# A nanobody against a Micrococcales uracil-DNA glycosylase family protein

Target sequence: MRQQGWQPLYTASANARIVVIGQAPGRRAQSSGVPWDDASGKNLIDWLGVTEEQFRNPNLFSLLPMDFYYPGAGRSGDLPPRKGFADRWHPPLLALMPDIRLTLLIGRYAQMRYLPSARHDTLTDTVRNYRRFMPQQFPLVHPSPLNFRWKTKNPWFATDVLPELRTHVRAALDYTVTRELSTQSGRNPEHPDRECENR

Starting nanobody: EVQLVESGGGLVQAGGSLRLSCAASGFVDSVRRYDWYRQAPGKQRVVVASIRSDGILFYSNSVKGRFTISRDNAKNTVYLQMNSLKPEDTAVYYCAALVFRSRNLFFYLYWGQGTQVTVSS

Predicted structure:
Amino acid sequence: MRQQGWQPLYTASANARIVVIGQAPGRRAQSSGVPWDDASGKNLIDWLGVTEEQFRNPNLFSLLPMDFYYPGAGRSGDLPPRKGFADRWHPPLLALMPDIRLTLLIGRYAQMRYLPSARHDTLTDTVRNYRRFMPQQFPLVHPSPLNFRWKTKNPWFATDVLPELRTHVRAALDYTVTRELSTQSGRNPEHPDRECENR
Amino acid sequence: EVQLVESGGGLVQAGGSLRLSCAASGFVDSVRRYDWYRQAPGKQRVVVASIRSDGILFYSNSVKGRFTISRDNAKNTVYLQMNSLKPEDTAVYYCAALVFRSRNLFFYLYWGQGTQVTVSS
């Protein structure tokens, strides 16, 4: 029972702007206790066009996999996320994050749960047709380096999907936050735009 | 379960102003955030401003200092005051309301029909 010392690998903050719903932590990430602390995480950060500091900031990204723990090895890869785990744990966490603008749905398990209109489509077709789910949702293939052959067979991922993804990630993160200074009448022409607090 | 109706769009000269309105009805007490989105021809919808139920405001950097979002809770109406308009602001503007739907385990956006804003140079 050496895994008894494992920590759940997720992050959530009321201020998060983007939620990343992946399948489950890999063994390396589970061992380090840091979400996405592996080669897949490095690729994902590159796809998103953000810094590691931004990706690791819970006030920007909530990392919310379908299972918070490494599920173990199966016959030809990692076991699937536990059935019912996300149904139990995602709702109370998502309800606390009203500022989410973009939900990234990485892989088939996340997409089956959160894109029911695409349940009969292939993963490839779902990702190719990402525009159907905008602006709230963006389906992706898993960023594993082992997914190289899929990327070779689908060059439109690098030339169409990733540039559009980066545009929307930037838009979700490039906000100025202020407090409501005006009253119920909707008059606030001298709104300060947080120029004093934007640092 | 939430209905949204935008109004106030039109044609305006560059440098001018418009005020958009979004009248909300239905289960409006469940709304966590109201958004204004815009969609220019051939582009995807992008958010330009938001107001949370607790009074926190958000502005995209492309409109900050020019646009002001506000609301009148007695009328269940959200406003977008747009000043110093540029031709680049030409778009269909959509009001959206964010509700967490526990049945779907996800935030759901209800949309209005949109109102056209055209800024001539």

The site comprised a target helix bearing Pro91, Leu94 and Ala95, loops around Pro98–Arg101 and Pro135–Gln136, and a strand from Tyr175 to Arg179. Numbering is sequential along each chain, with no antibody scheme, and residues belong to the nanobody unless assigned to the target. All structures and binding effects here were computed, not measured.

## Step 1: R33T, R52E, L109I

Arg33 (CDR1) hydrogen-bonded to the backbone of target Pro98 and Ile100, Arg52 (CDR2) formed a salt bridge with target Asp99, and Leu109 (CDR3) touched target Gln136. The predicted effect of the three mutations on binding was strongly unfavorable, and the start remained the current lead. No reliable complex emerged. Glu52 may have repelled target Asp99, although its effect was not isolated.

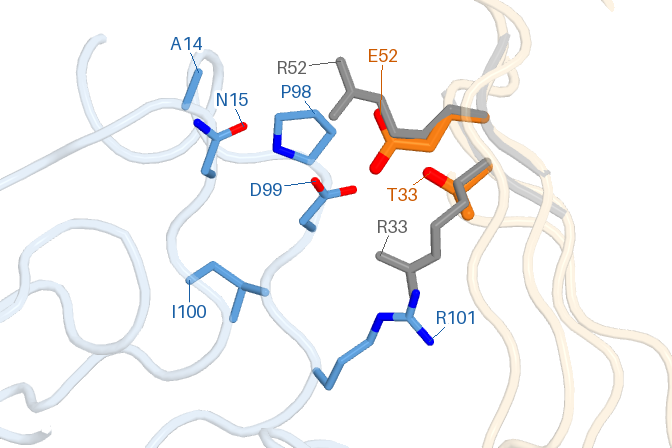
R33T and R52E overlaid on the earlier pose near target Pro98–Arg101, with old side chains gray, new ones orange and target residues blue. Throughout, dashed lines are the polar contacts of just the one model drawn; a bond that most other predictions lack is treated as absent in the text.

## Step 2: R32T, R33K, R52G

Arg32 (CDR1) hydrogen-bonded to the backbone of target Ala95, while Arg33 and Arg52 held the adjoining loop. Set against the current lead, this variant was predicted to bind far more weakly. It could not be placed with confidence, perhaps because the replacements lacked arginine's reach and multiple hydrogen-bond donors.

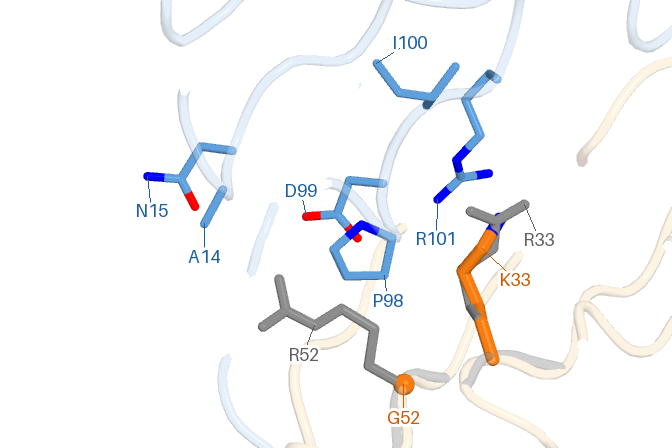
R33K and R52G overlaid on the earlier pose near target Pro98–Arg101.

## Step 3: N104L, L105M, F107Y

In CDR3, Asn104 grazed target Arg113, Leu105 rested on target Pro91, and Phe107 covered target Leu94, Ala95, Met97 and Pro98. The modelled variant seemed to bind more strongly and became the current lead.

Tyr107 kept the ring contacts and added hydrogen bonds to the backbone of target Leu94 and Ala95. Met105 reached target Asp87, Pro91 and Arg113, whereas Leu104 found no lasting partner. The new hydroxyl plausibly helped by satisfying carbonyls at the helix end, but no single mutation could be credited.

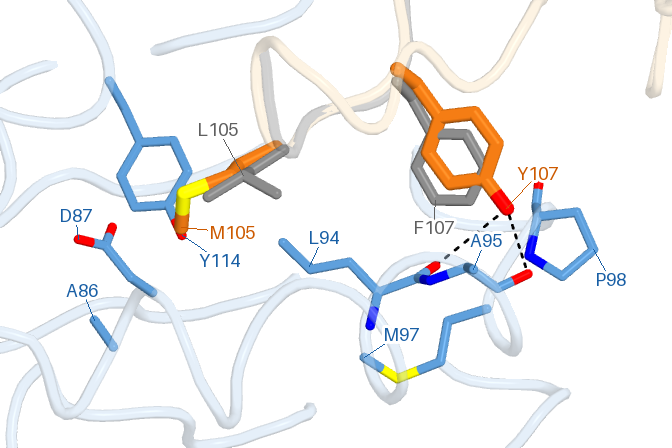
F107Y and L105M with target Asp87, Leu94, Ala95, Met97 and Pro98.

## Step 4: D35N, L57I, Y108N

Asp35 (CDR1) formed a salt bridge with target Arg101, Leu57 (CDR2) paired backbones with target Thr178, and Tyr108 (CDR3) brushed target Gln136. In short, the prediction was much worse binding. No dependable pose was found. Neutralizing Asp35 was one likely cause, though branching at position 57 might also have disturbed the pairing.

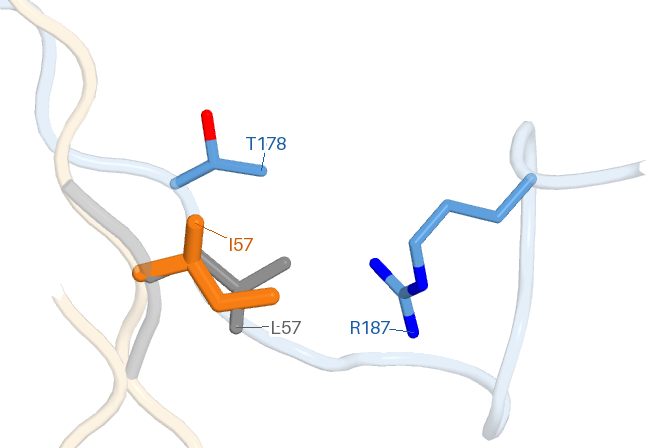
L57I overlaid on the earlier pose near target Thr178 and Arg187.

## Step 5: F100Y

Phe100 (CDR3) lay against target Pro91, Leu94 and Ala95. The computed effect of F100Y on binding was unfavorable. Tyr100 hydrogen-bonded to the backbone of target Pro91 but retained close packing only with target Ala95. Accommodating the hydroxyl probably cost more in nonpolar contact than the bond repaid.

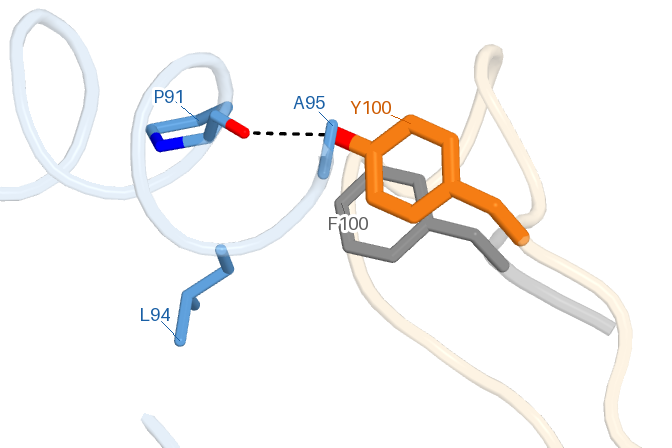
F100Y with target Pro91, Leu94 and Ala95.

## Step 6: F106Y

Phe106 (CDR3) leaned on target Tyr114. Compared with the current lead, F106Y was predicted to bind more tightly, and it was carried forward. Tyr106 kept that contact, reached target Gln136 and Gln137, and hydrogen-bonded to target Thr103. These more polar surroundings apparently accepted a hydroxyl without sacrificing ring packing.

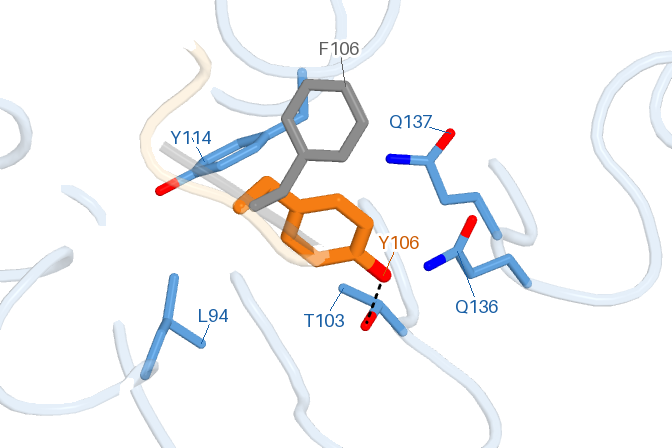
F106Y with target Thr103, Tyr114, Gln136 and Gln137.

## Step 7: I56W, Y107N, Y108F

Ile56 (CDR2) touched target Arg179, Tyr107 covered the end of the target helix, and Tyr108 skimmed target Gln136. In the model, this variant appeared to bind less strongly than the current lead.

Trp56 spread along target Val177–Arg179, and Phe108 remained peripheral. Asn107 still hydrogen-bonded to the backbone of target Leu94 but lost the ring's packing, which may have outweighed any gain along the strand.

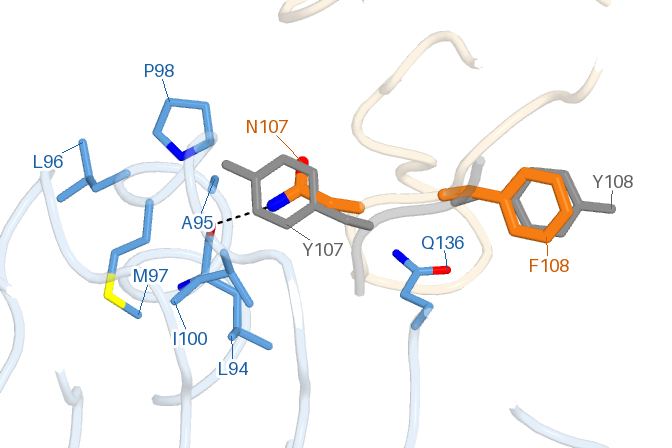
Y107N and Y108F with target Leu94, Ala95, Pro98 and Gln136.

## Step 8: S50Y

Ser50 (CDR2) hydrogen-bonded to target Arg101. Put briefly, S50Y was expected to bind far worse. The variant had no trustworthy pose, suggesting that a bulky ring could not fit where serine had approached the arginine.

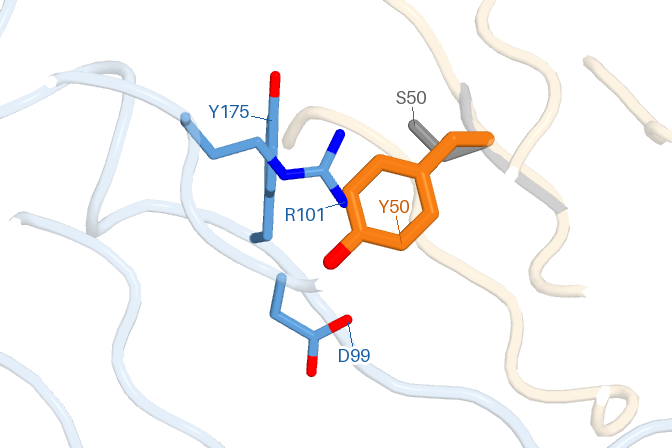
S50Y overlaid on the earlier pose near target Asp99, Arg101 and Tyr175.

## Step 9: M105G

Met105 lay across target Asp87, Pro91 and Arg113. The predicted effect of M105G on binding was strongly favorable, making this variant the current lead.

Gly105 only grazed target Pro91 and Leu94. Leu98 gained contact with target Pro98, but Arg32 lost its hydrogen bond to target Ala95, and Tyr106 its bond to target Thr103. These contacts did not explain the improvement; glycine may have let CDR3 turn with less strain.

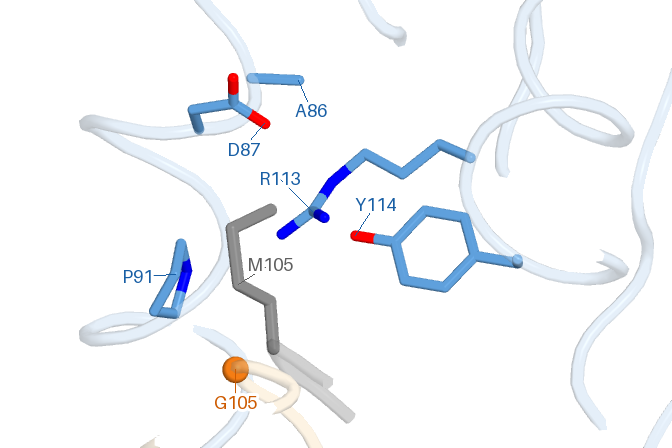
M105G with target Asp87, Pro91 and Arg113.

## Step 10: L109Q

Leu109 rested against target Gln136. Measured by prediction against the current lead, L109Q bound more weakly. Gln109 touched the same partner, while elsewhere Arg32 and Arg33 regained hydrogen bonds to the target backbone. The contacts offered no clear cause, though partly burying an amide may have carried a desolvation cost.

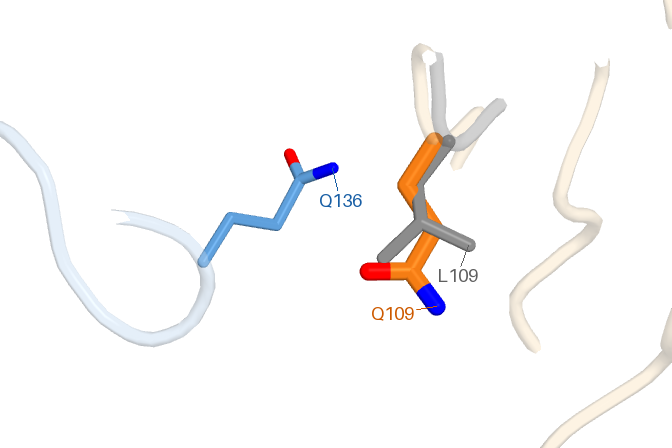
L109Q with target Gln136.

## Step 11: R32L, F58M, Y107P

Arg32 touched target Pro98, Phe58 (CDR2) sat among target Arg17, Asp99, Tyr175 and Val177, and Tyr107 covered target Leu94, Ala95 and Pro98. The modelled variant seemed to bind less strongly than the current lead.

Leu32 made no persistent contact, while Met58 kept phenylalanine's neighbors. Pro107 still touched target Leu94 but lost target Ala95 and Pro98. As in step 7, removing this tyrosine was a plausible but unisolated cause.

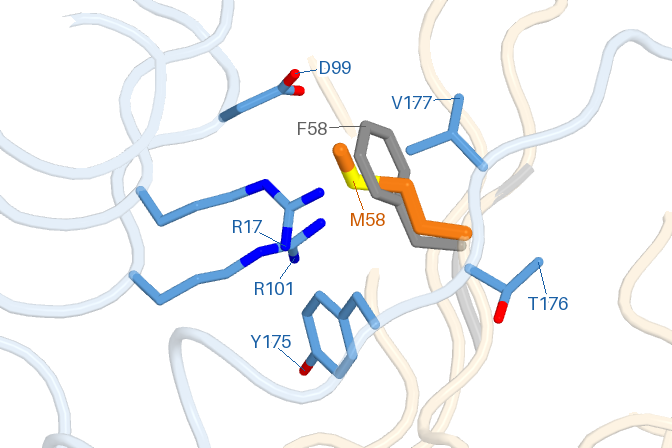
F58M with target Arg17, Asp99, Tyr175 and Val177.

## Step 12: D35N

Asp35, the salt-bridge partner of target Arg101, was now mutated alone. The forecast for D35N was, simply, much worse binding. No convincing complex formed. Because asparagine nearly matches aspartate in size, the charge was probably what mattered, and its loss could have sufficed to explain step 4.

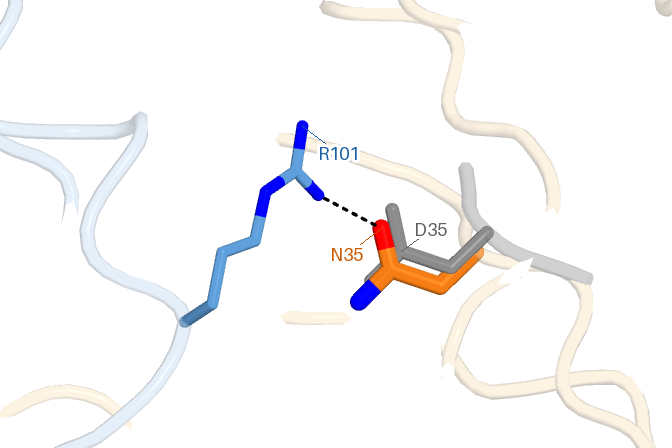
D35N with target Arg101.

## Step 13: F100I

Phe100 still covered target Pro91, Leu94 and Ala95. The computed effect of F100I on binding was strongly unfavorable. The nanobody shifted, leaving Ile100 against target Ala95 and Pro98. Asp35 lost its salt bridge to target Arg101, and Tyr107 its hold on target Ala95. Together with step 5, this suggested that a flat, wholly nonpolar ring seated best on the helix.

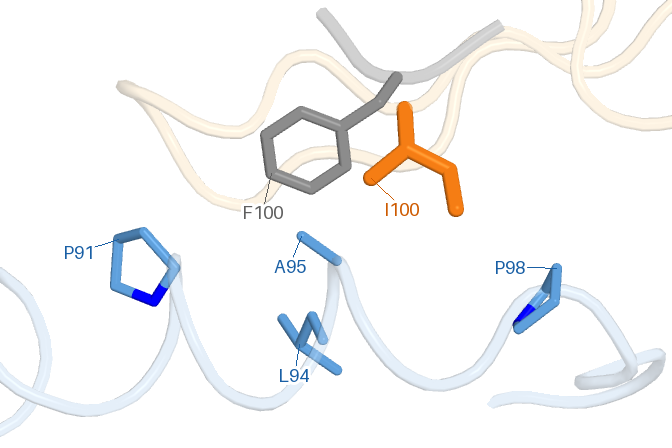
F100I with target Pro91, Leu94, Ala95 and Pro98.

## Step 14: L109N

Leu109, beside target Gln136, was replaced by a shorter amide than before. Relative to the current lead, L109N was predicted to bind more weakly. Asn109 kept the contact, but Arg32 parted from target Pro98 and framework Gln44 from target Met134. With both amides faring worse, the position appeared to prefer a nonpolar side chain despite its polar partner.

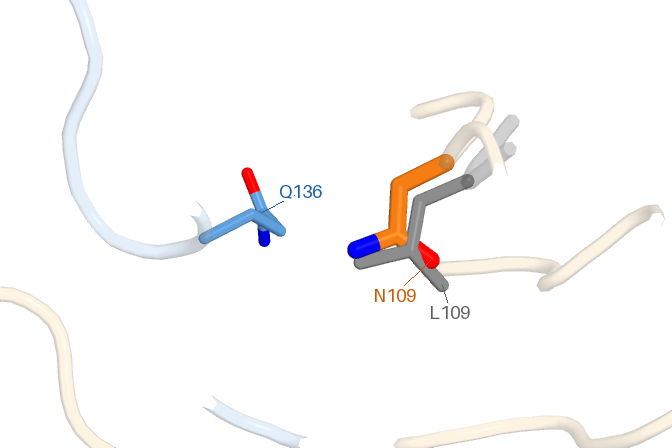
L109N with target Gln136.

## Step 15: S50K, G55L, G105R

Ser50 hydrogen-bonded to target Arg101, Gly55 (CDR2) paired backbones with target Glu180, and Gly105 lightly touched the target helix. By prediction, this variant appeared to bind far less strongly than the current lead. Its placement was unresolved. Lys50 may have crowded and repelled target Arg101, and replacing either glycine could have strained a loop.

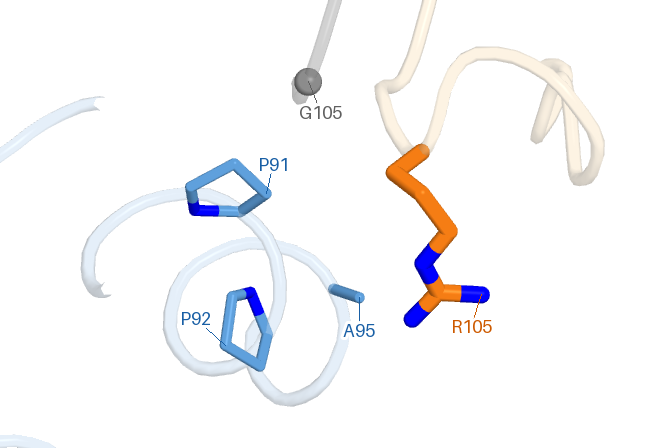
G105R overlaid on the earlier pose near target Pro91, Pro92 and Ala95.

## The resulting design

The best design was that of step 9, which carried N104L, L105G, F106Y and F107Y relative to the start and was predicted to bind far better.

Final nanobody: EVQLVESGGGLVQAGGSLRLSCAASGFVDSVRRYDWYRQAPGKQRVVVASIRSDGILFYSNSVKGRFTISRDNAKNTVYLQMNSLKPEDTAVYYCAALVFRSRLGYYYLYWGQGTQVTVSS

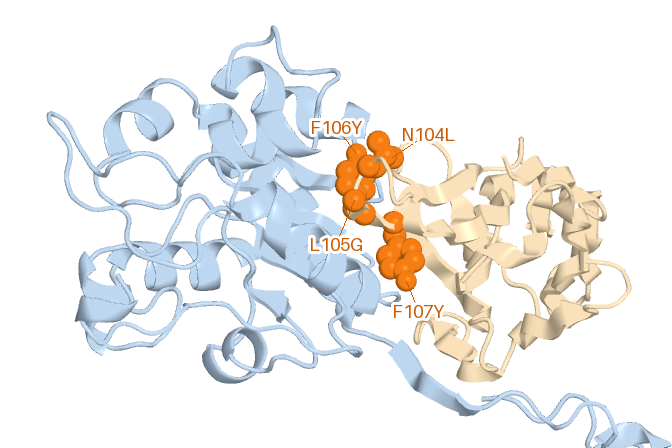
The final complex, with the target pale blue, the nanobody pale orange and side chains differing from the start as orange spheres.

## What the target wanted from a binder

The predictions favored complementary partners for the target's charged loop: acidic Asp35 and small Ser50 at target Arg101 and, on less direct evidence, basic Arg52 at target Asp99. Gly55, Leu57 and Tyr59 paired backbones with the target along Thr176–Glu180, with Phe58 packed alongside.

In CDR3, they favored phenylalanine at 100 against the target helix, glycine at 105, tyrosine at 106 and nonpolar leucine at 109. Tyrosine also seemed preferred at 107, although that position was only changed alongside others.

They argued against neutralizing Asp35, adding bulk at 50, placing an amide at 109, or exchanging Phe100 for tyrosine or isoleucine. Added hydroxyls accompanied better predicted binding only where the ring kept its packing.